# Designing a minibinder for a SiaB family protein kinase

The target is a SiaB family protein kinase from Bacteroidota.

Target sequence: MQKTVDELLQSAFIHDIKGNAILAFNGVISQDAIVGLGDVLRSELHLTYPLSVVNKIFAIYIEMTQNILHYSSEQVDCNGKSFGKGAVFVFEIMGGYELVTVNVISEKQHRYLEKKCNLINSLNKEDIKEFYLKRRRKIAETESKGAGLGFIDIVRRSGNQVIFDFEPVDNDKFLFYLRSKILTE

Starting binder sequence: QISARELIKEVARLSKELRKEPSEEVKEEFKRVTSEFEKRGMIVVVFGSNASNSPESAKELMEKLLKIIKQ

Structure prediction before any mutation:
């Protein structure tokens, strides 16, 4: 990704978040990186919140970071495995948290993600439940971990629509910005 | 070889130390650990909730960390 952490924090998509960044990362989102960042996140959250709240935020964190690992258009080979590059931010805001991810995507992914995010955001609570159960059944039937991007789980767990945007970059590529707001009440 | 998990935990610890009048030892260790991240194509900054009061505080820490890396 051409942007630094500082440049991302100053971006139009992120600069308006009213809160403090408690975690910022840009680089290869390997399984080890997800675990390490997750350990830091859990440690910080556990100081303030009960386990149920920590687990909700952590589950969304996992979905969002797994999306980078699997589907970033910037894949890096590491010890025979392929991992996506991207940025992860966690902000402490009034009444909760905002999780943000940024990764490079292709033009084909842009068209798919725009349709997918708009569809997921159009669902009411009953549609979200039905869509979630349908996705679970499909995973069970295929015995495949290829469950797609997990946006339905992000919305279901957070109780909020995802916030997303696309920024054109060189050669038919886009930055994909994804944001999930999680109230801890 | 040190894992990404272990390096991230070390950067998290050092980032917290850098918020408190850091010694030259802490600054040098931070440069060493972030150099290892750079070899792996990673840039990480961990602020921690205990030190965060406002976006300006996080920005000031980030500027300080970037200065240490580049010096």

All structures here are computed, and each verdict on binding comes from scoring a predicted interface, not from measurement.

## The binder's first helix and its strand

How does the starting design respond to the binder replacements I8V/V44A/K59H?

Prediction: The variant ranks about the same, so the starting design remains the baseline. In the first helix, V8 keeps the target's G36 and L37 but no longer reaches A33. On the strand, A44 gives up valine's snug contact with the target's F25. Meanwhile, H59 hydrogen-bonds to the target's D6 and Q10, and the binder's F37 meets F25. Gains and losses may cancel.

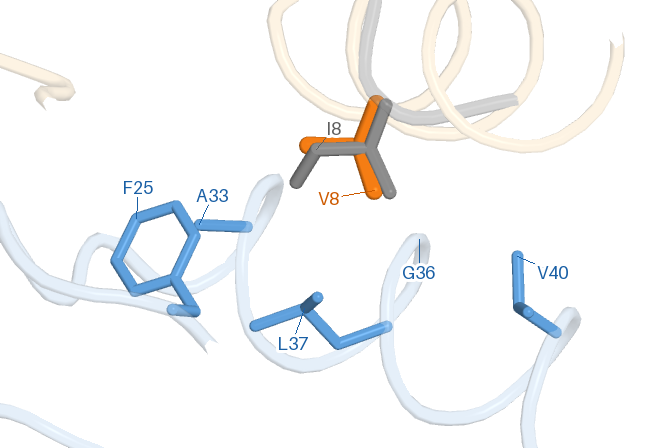
I8V near the target's F25, A33, G36, L37 and V40, with the old side chain in gray, the new one in orange and target residues in blue. In every panel, a dashed line is a polar contact in that particular model; only those that persist from model to model count as bonds in the text.

What happens with K16A, further along the same helix?

Prediction: The ranking holds level, and the baseline stays. The binder's K16 forms a salt bridge with the target's E44, whereas alanine makes no lasting contact. The bridge seems dispensable, as ion pairs often are when water competes for both charges.

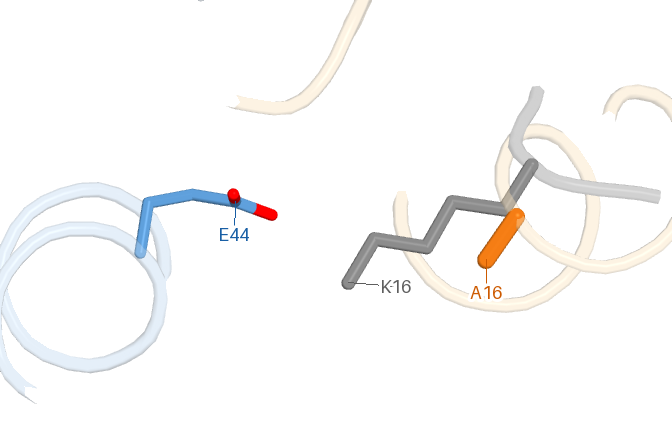
K16A beside the target's E44.

What does I43S do on the binder's strand?

Prediction: This variant ranks better and becomes the baseline. Isoleucine and serine make the same backbone hydrogen bond to the target's N26, so the contacts do not explain the gain. One possibility is that this spot suits a polar side chain more than a greasy one.

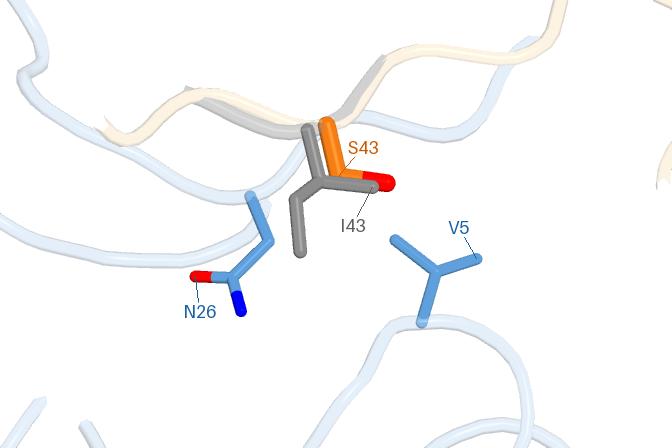
I43S with the target's V5 and N26.

How does K16R/E38Q/M42I compare?

Prediction: It ranks far worse and is discarded. In the baseline, the binder's K16 pairs with the target's E44, M42 rests against the target's F25, and E38, in the second helix, has no regular partner. The variant cannot be placed reliably on the target, so there are no new contacts to interpret and no single replacement to blame.

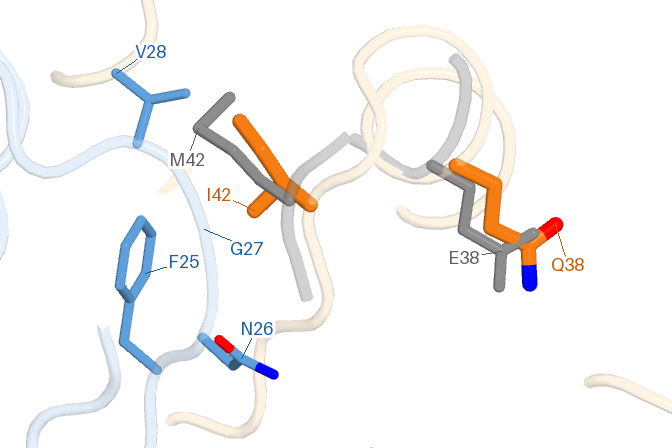
M42I and E38Q, shown with the target's F25, N26, G27 and V28.

## Binder position 5 and the loop beyond the strand

What follows from R5Y/V45Y/N50S?

Prediction: The design ranks far better, and all three replacements enter the baseline. In the first helix, Y5 covers the target's D32, V35 and G36 as arginine does, but trades the salt bridge with D39 for close contact and a hydrogen bond. Y45 preserves the strand's backbone bond to the target's A24 and adds contact with the target's V5. In the loop, S50 hydrogen-bonds to the target's E92 through both backbone and side chain, where asparagine only grazes it. Any of these could contribute.

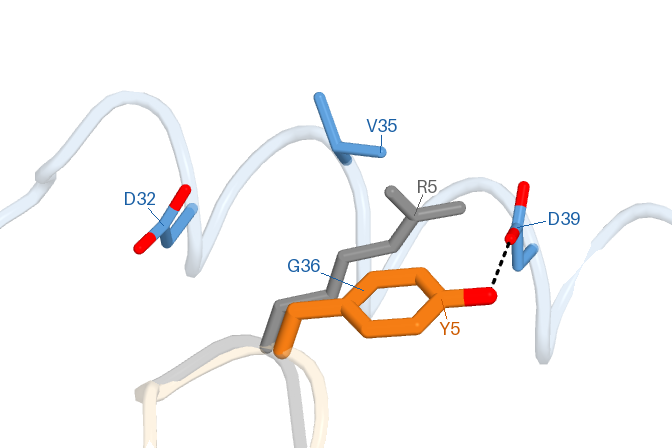
R5Y against the target's D32, V35, G36 and D39.

Does E56T, in a binder loop, make a difference?

Prediction: The ranking is essentially unchanged, and the baseline stands. Glutamate only brushes the target's N20, and threonine has no consistent partner. The binder's A4 also slips off the target's D32. Position 56 appears peripheral to the interface.

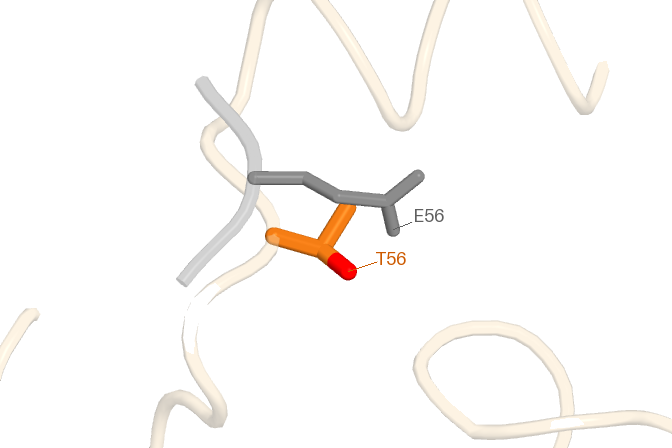
E56T, with no target residue close enough to be drawn.

Where does Y5R/M42I/S57E land?

Prediction: It ranks worse and is not kept. R5 restores the salt bridge to the target's D39, I42 retains contact with the target's F25, and loop residue E57 loses serine's faint touch on the target's N20. The binder's third helix loosens too: A58 lets go of the target's N20 and A21, and M62 of the target's V5. That may account for the drop. M42I has now appeared in two losing variants, but never alone.

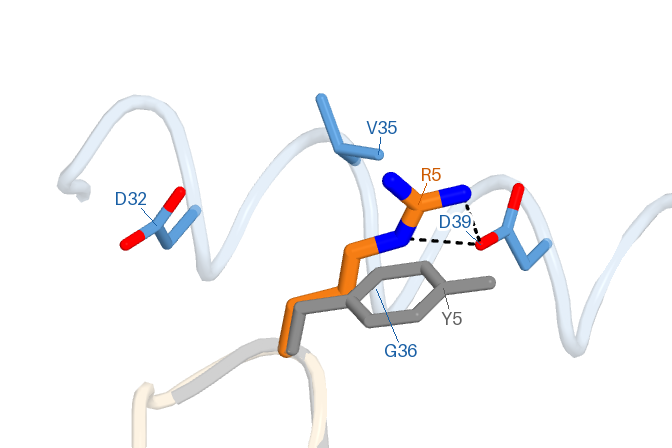
Y5R facing the target's D32, V35, G36 and D39.

What is the effect of S3H/G48L/S52H?

Prediction: The result ranks far worse, leaving the baseline in place. H3, like serine, only skims the target's D32. In the loop, L48 keeps glycine's backbone bond to the target's I22 and adds side-chain contact, while H52 leaves the fringe of the target's E44 and L47 to hydrogen-bond with E92. However, the binder's S50 loses its backbone bond to E92, and A51 loses the target's L47. Larger side chains may distort a loop that relies on glycine's flexibility.

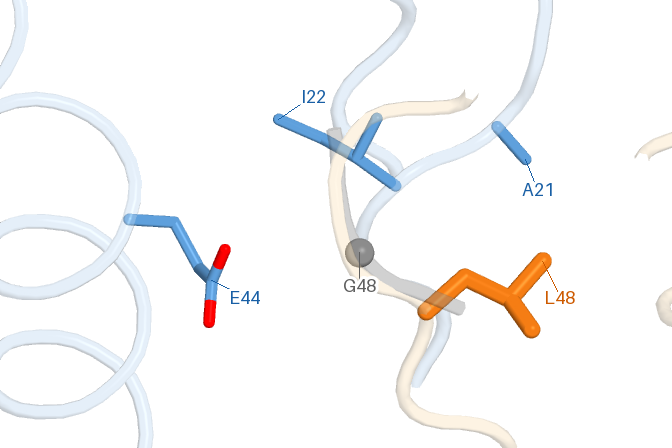
G48L among the target's A21, I22 and E44.

How does the design fare with Y5M/M42L/M62V?

Prediction: This combination ranks far worse and is dropped. M5 still covers the target's D32, V35 and G36 but cannot offer D39 a hydrogen bond, although the binder's K9 now pairs with that aspartate. L42 extends from the target's F25 to G27 and V28. In the third helix, V62 loses methionine's hold on the target's V5 and D6, and the binder's E63 sits near the like-charged D6. Lost packing and repulsion are both plausible costs.

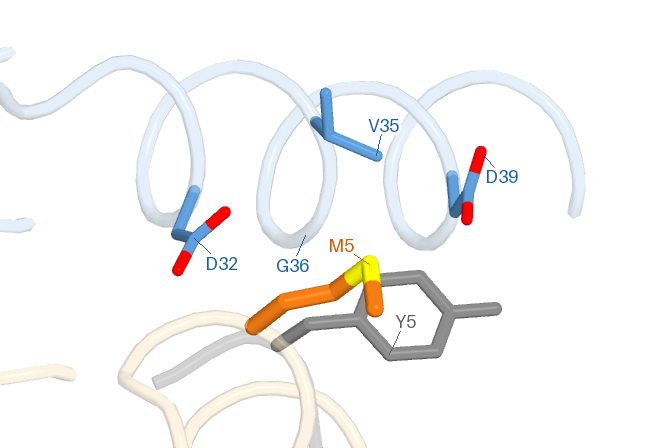
Y5M with the target's D32, V35, G36 and D39.

What comes of Y5R/I8V/S43E?

Prediction: The variant ranks better and takes over as the baseline. R5 regains its salt bridge with the target's D39. V8 releases the target's A33, which the binder's A4 and M42 now touch. E43 keeps the backbone bond to the target's N26, lies against the target's T4 and V5, and hydrogen-bonds to the backbone of that valine. Since Y5R and I8V have each appeared in variants that bring no gain, E43 is an appealing explanation, but this variant does not isolate it.

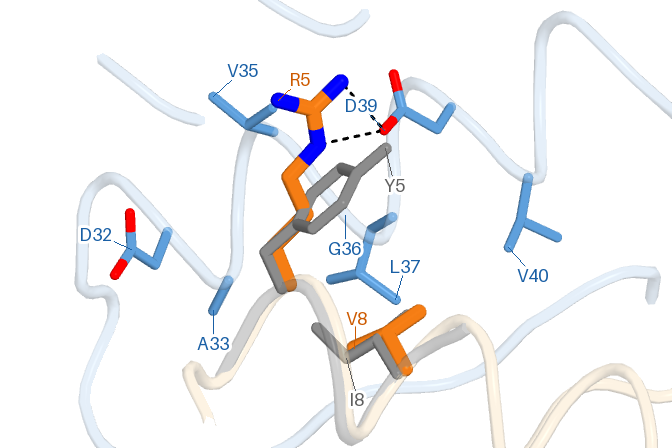
Y5R and I8V along the target's D32, A33, V35, G36, L37, D39 and V40.

Does S50Q alter the picture?

Prediction: It ranks on a par with the baseline, which keeps its serine. Q50 retains the backbone bond to the target's E92 and reaches the target's N20, but loses the side-chain bond to E92. The binder's S49 supplies one instead, while weakening its hold on the target's I22 and E44. The loop seems able to redistribute its polar contacts.

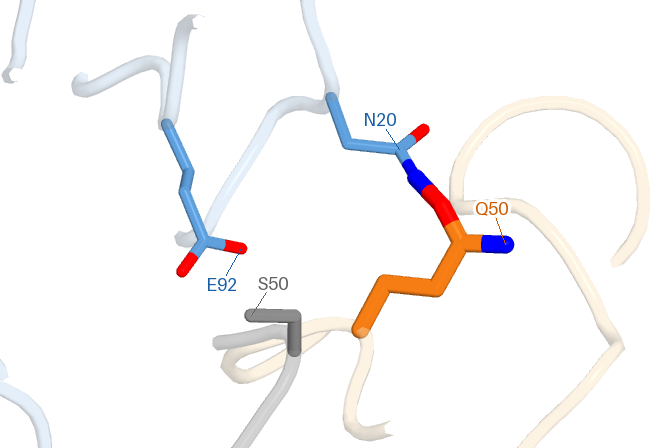
S50Q with the target's N20 and E92.

## Along the strand and its flanks

What happens under G41R/V44W/S49R?

Prediction: The variant ranks far worse and is set aside. R41, just before the strand, loses glycine's backbone bond to the target's V28. W44 spreads beyond the target's F25 to L23, L37 and V40. R49 exchanges serine's hydrogen bonds to the target's E44 for one to T48 and a salt bridge with E92, while the binder's S50 loses its bonds to E92. The added bulk may disrupt the fit at either end of the strand or in its middle.

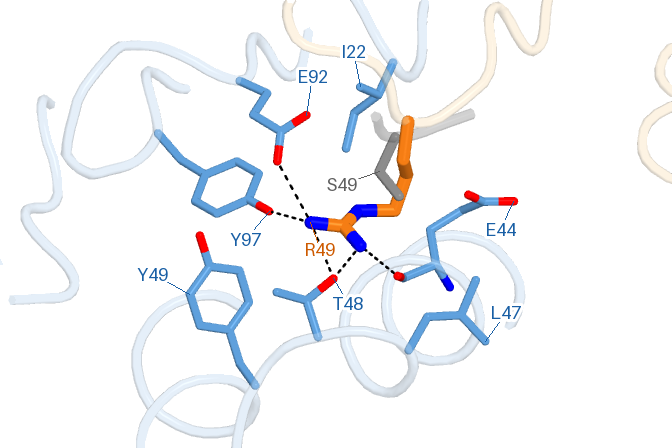
S49R amid the target's I22, E44, L47, T48, Y49, E92 and Y97.

And what about V44I by itself?

Prediction: It ranks worse, so valine stays. The binder's I44 touches the target's F25 just as valine does, but its M42 loses the target's A33 and its S49 loses the target's I22. Space here is probably tight enough that one extra carbon shifts the strand. That reading fits the earlier level result with alanine and the poor one with tryptophan, though both come with other replacements.

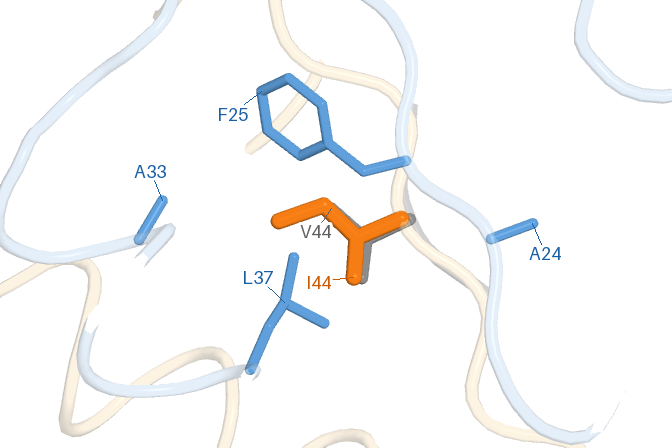
V44I next to the target's A24, F25, A33 and L37.

How does E43V/Y45Q/M62R rank?

Prediction: Worse than the baseline, which is retained. The strand's backbone bonds survive, but V43 loses the target's T4 and the hydrogen bond to the backbone of the target's V5. Q45 and R62 both give up contact with that same valine, although R62 gains a salt bridge with the target's D6 and touches L9. Uncovering the target's V5 may cost more than the ion pair returns.

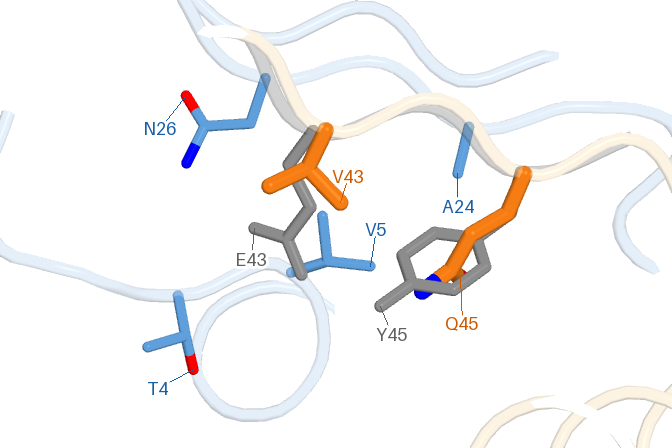
E43V and Y45Q with the target's T4, V5, A24 and N26.

What does V8L/Y45V/A58F bring?

Prediction: The design ranks far worse, and none of these is carried forward. L8 adds the target's A33 to its contacts with G36 and L37, and F58 adds the target's N20 to A21. V45 keeps the backbone bond to the target's A24 but loses tyrosine's reach to the target's V5. The binder's G41 also loses its bond to the target's V28. Crowding and the missing ring are both candidate causes.

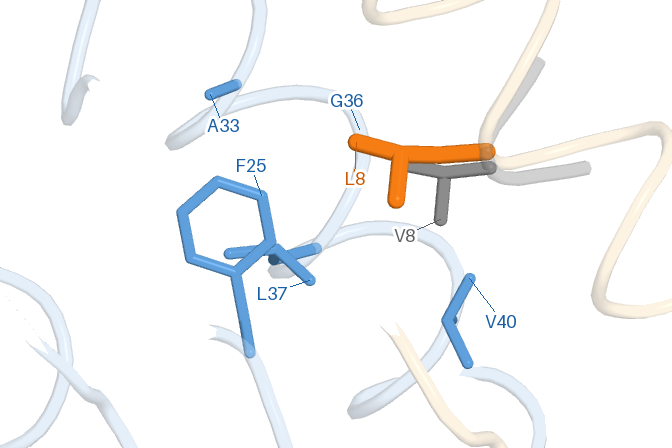
V8L near the target's F25, A33, G36, L37 and V40.

How does the first helix take K16P?

Prediction: The ranking hardly moves, and the baseline keeps lysine. By now the binder's K16 only brushes the target's E44, and proline makes no persistent contact. Proline often disrupts helices, but this result, like the one for alanine, suggests that position 16 contributes little to predicted binding.

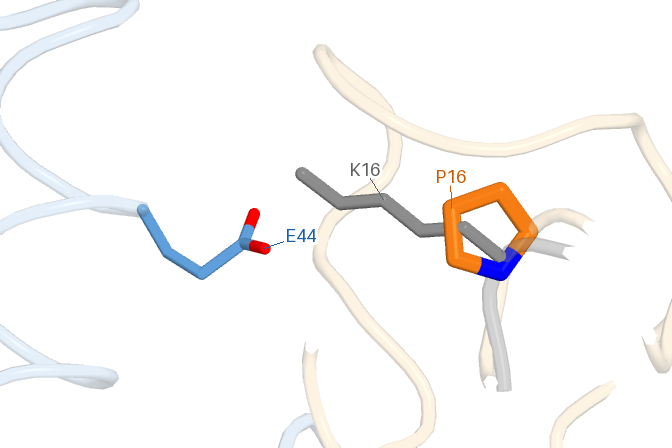
K16P and the target's E44.

What does E43L do on its own?

Prediction: It ranks far worse, and glutamate is kept. The binder's L43 retains the backbone bond to the target's N26 but loses contact with the target's T4 and V5, including the hydrogen bond to the valine's backbone. The binder's S49 and L66 lose contacts as well. A polar side chain appears to suit this site, which agrees with serine outranking isoleucine and with the decline of the variant carrying valine here.

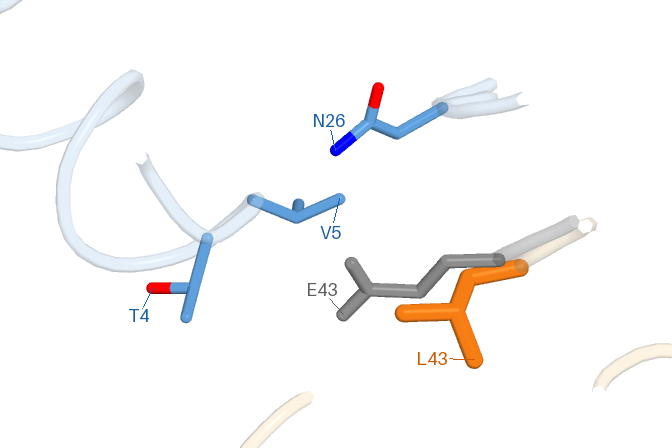
E43L with the target's T4, V5 and N26.

## The whole interface

The best design is the baseline established by Y5R/I8V/S43E. It differs from the start by I8V/I43E/V45Y/N50S, ranks far better, and has a confidently predicted interface.

Final binder sequence: QISARELVKEVARLSKELRKEPSEEVKEEFKRVTSEFEKRGMEVYVFGSSASNSPESAKELMEKLLKIIKQ

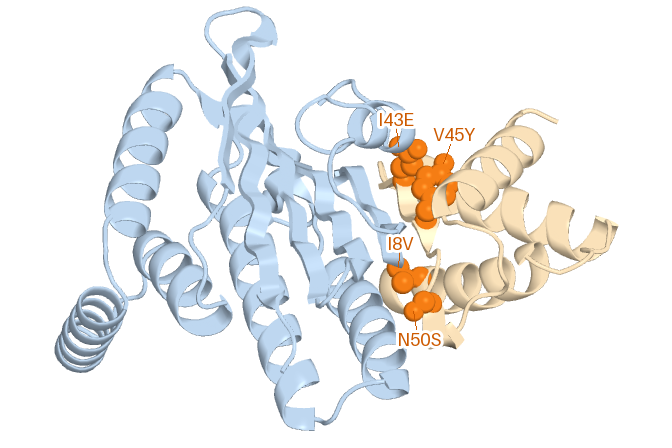
The final complex, with the target in pale blue, the binder in pale orange and the side chains that differ from the start as orange spheres.

The predictions favor a binder whose strand and adjoining loops, at positions 41 to 48, make backbone hydrogen bonds to the target's V28, N26, A24 and I22. The clearest side-chain preferences lie here: a polar residue at binder position 43, with glutamate reaching the backbone of the target's V5, and valine over isoleucine at 44, against the target's F25. With less direct evidence, they favor the binder's Y45 and M62 covering the target's V5, and its M42 beside the target's F25.

In the binder's first helix, the better-ranked designs have arginine or tyrosine at 5, able to bond with the target's D39, and valine or isoleucine at 8, against the target's G36 and L37. In the loop, they have polar residues facing the target's E44 and E92: serine at 49, and serine or glutamine at 50. Binder positions 16 and 56 seem to matter little.

The predictions disfavor leucine at binder position 43 and extra bulk at 44. Replacing the binder's G41 or G48 also looks risky, though each is changed only alongside other residues. An added salt bridge or broader contact does not by itself improve predicted binding when the existing fit is disturbed.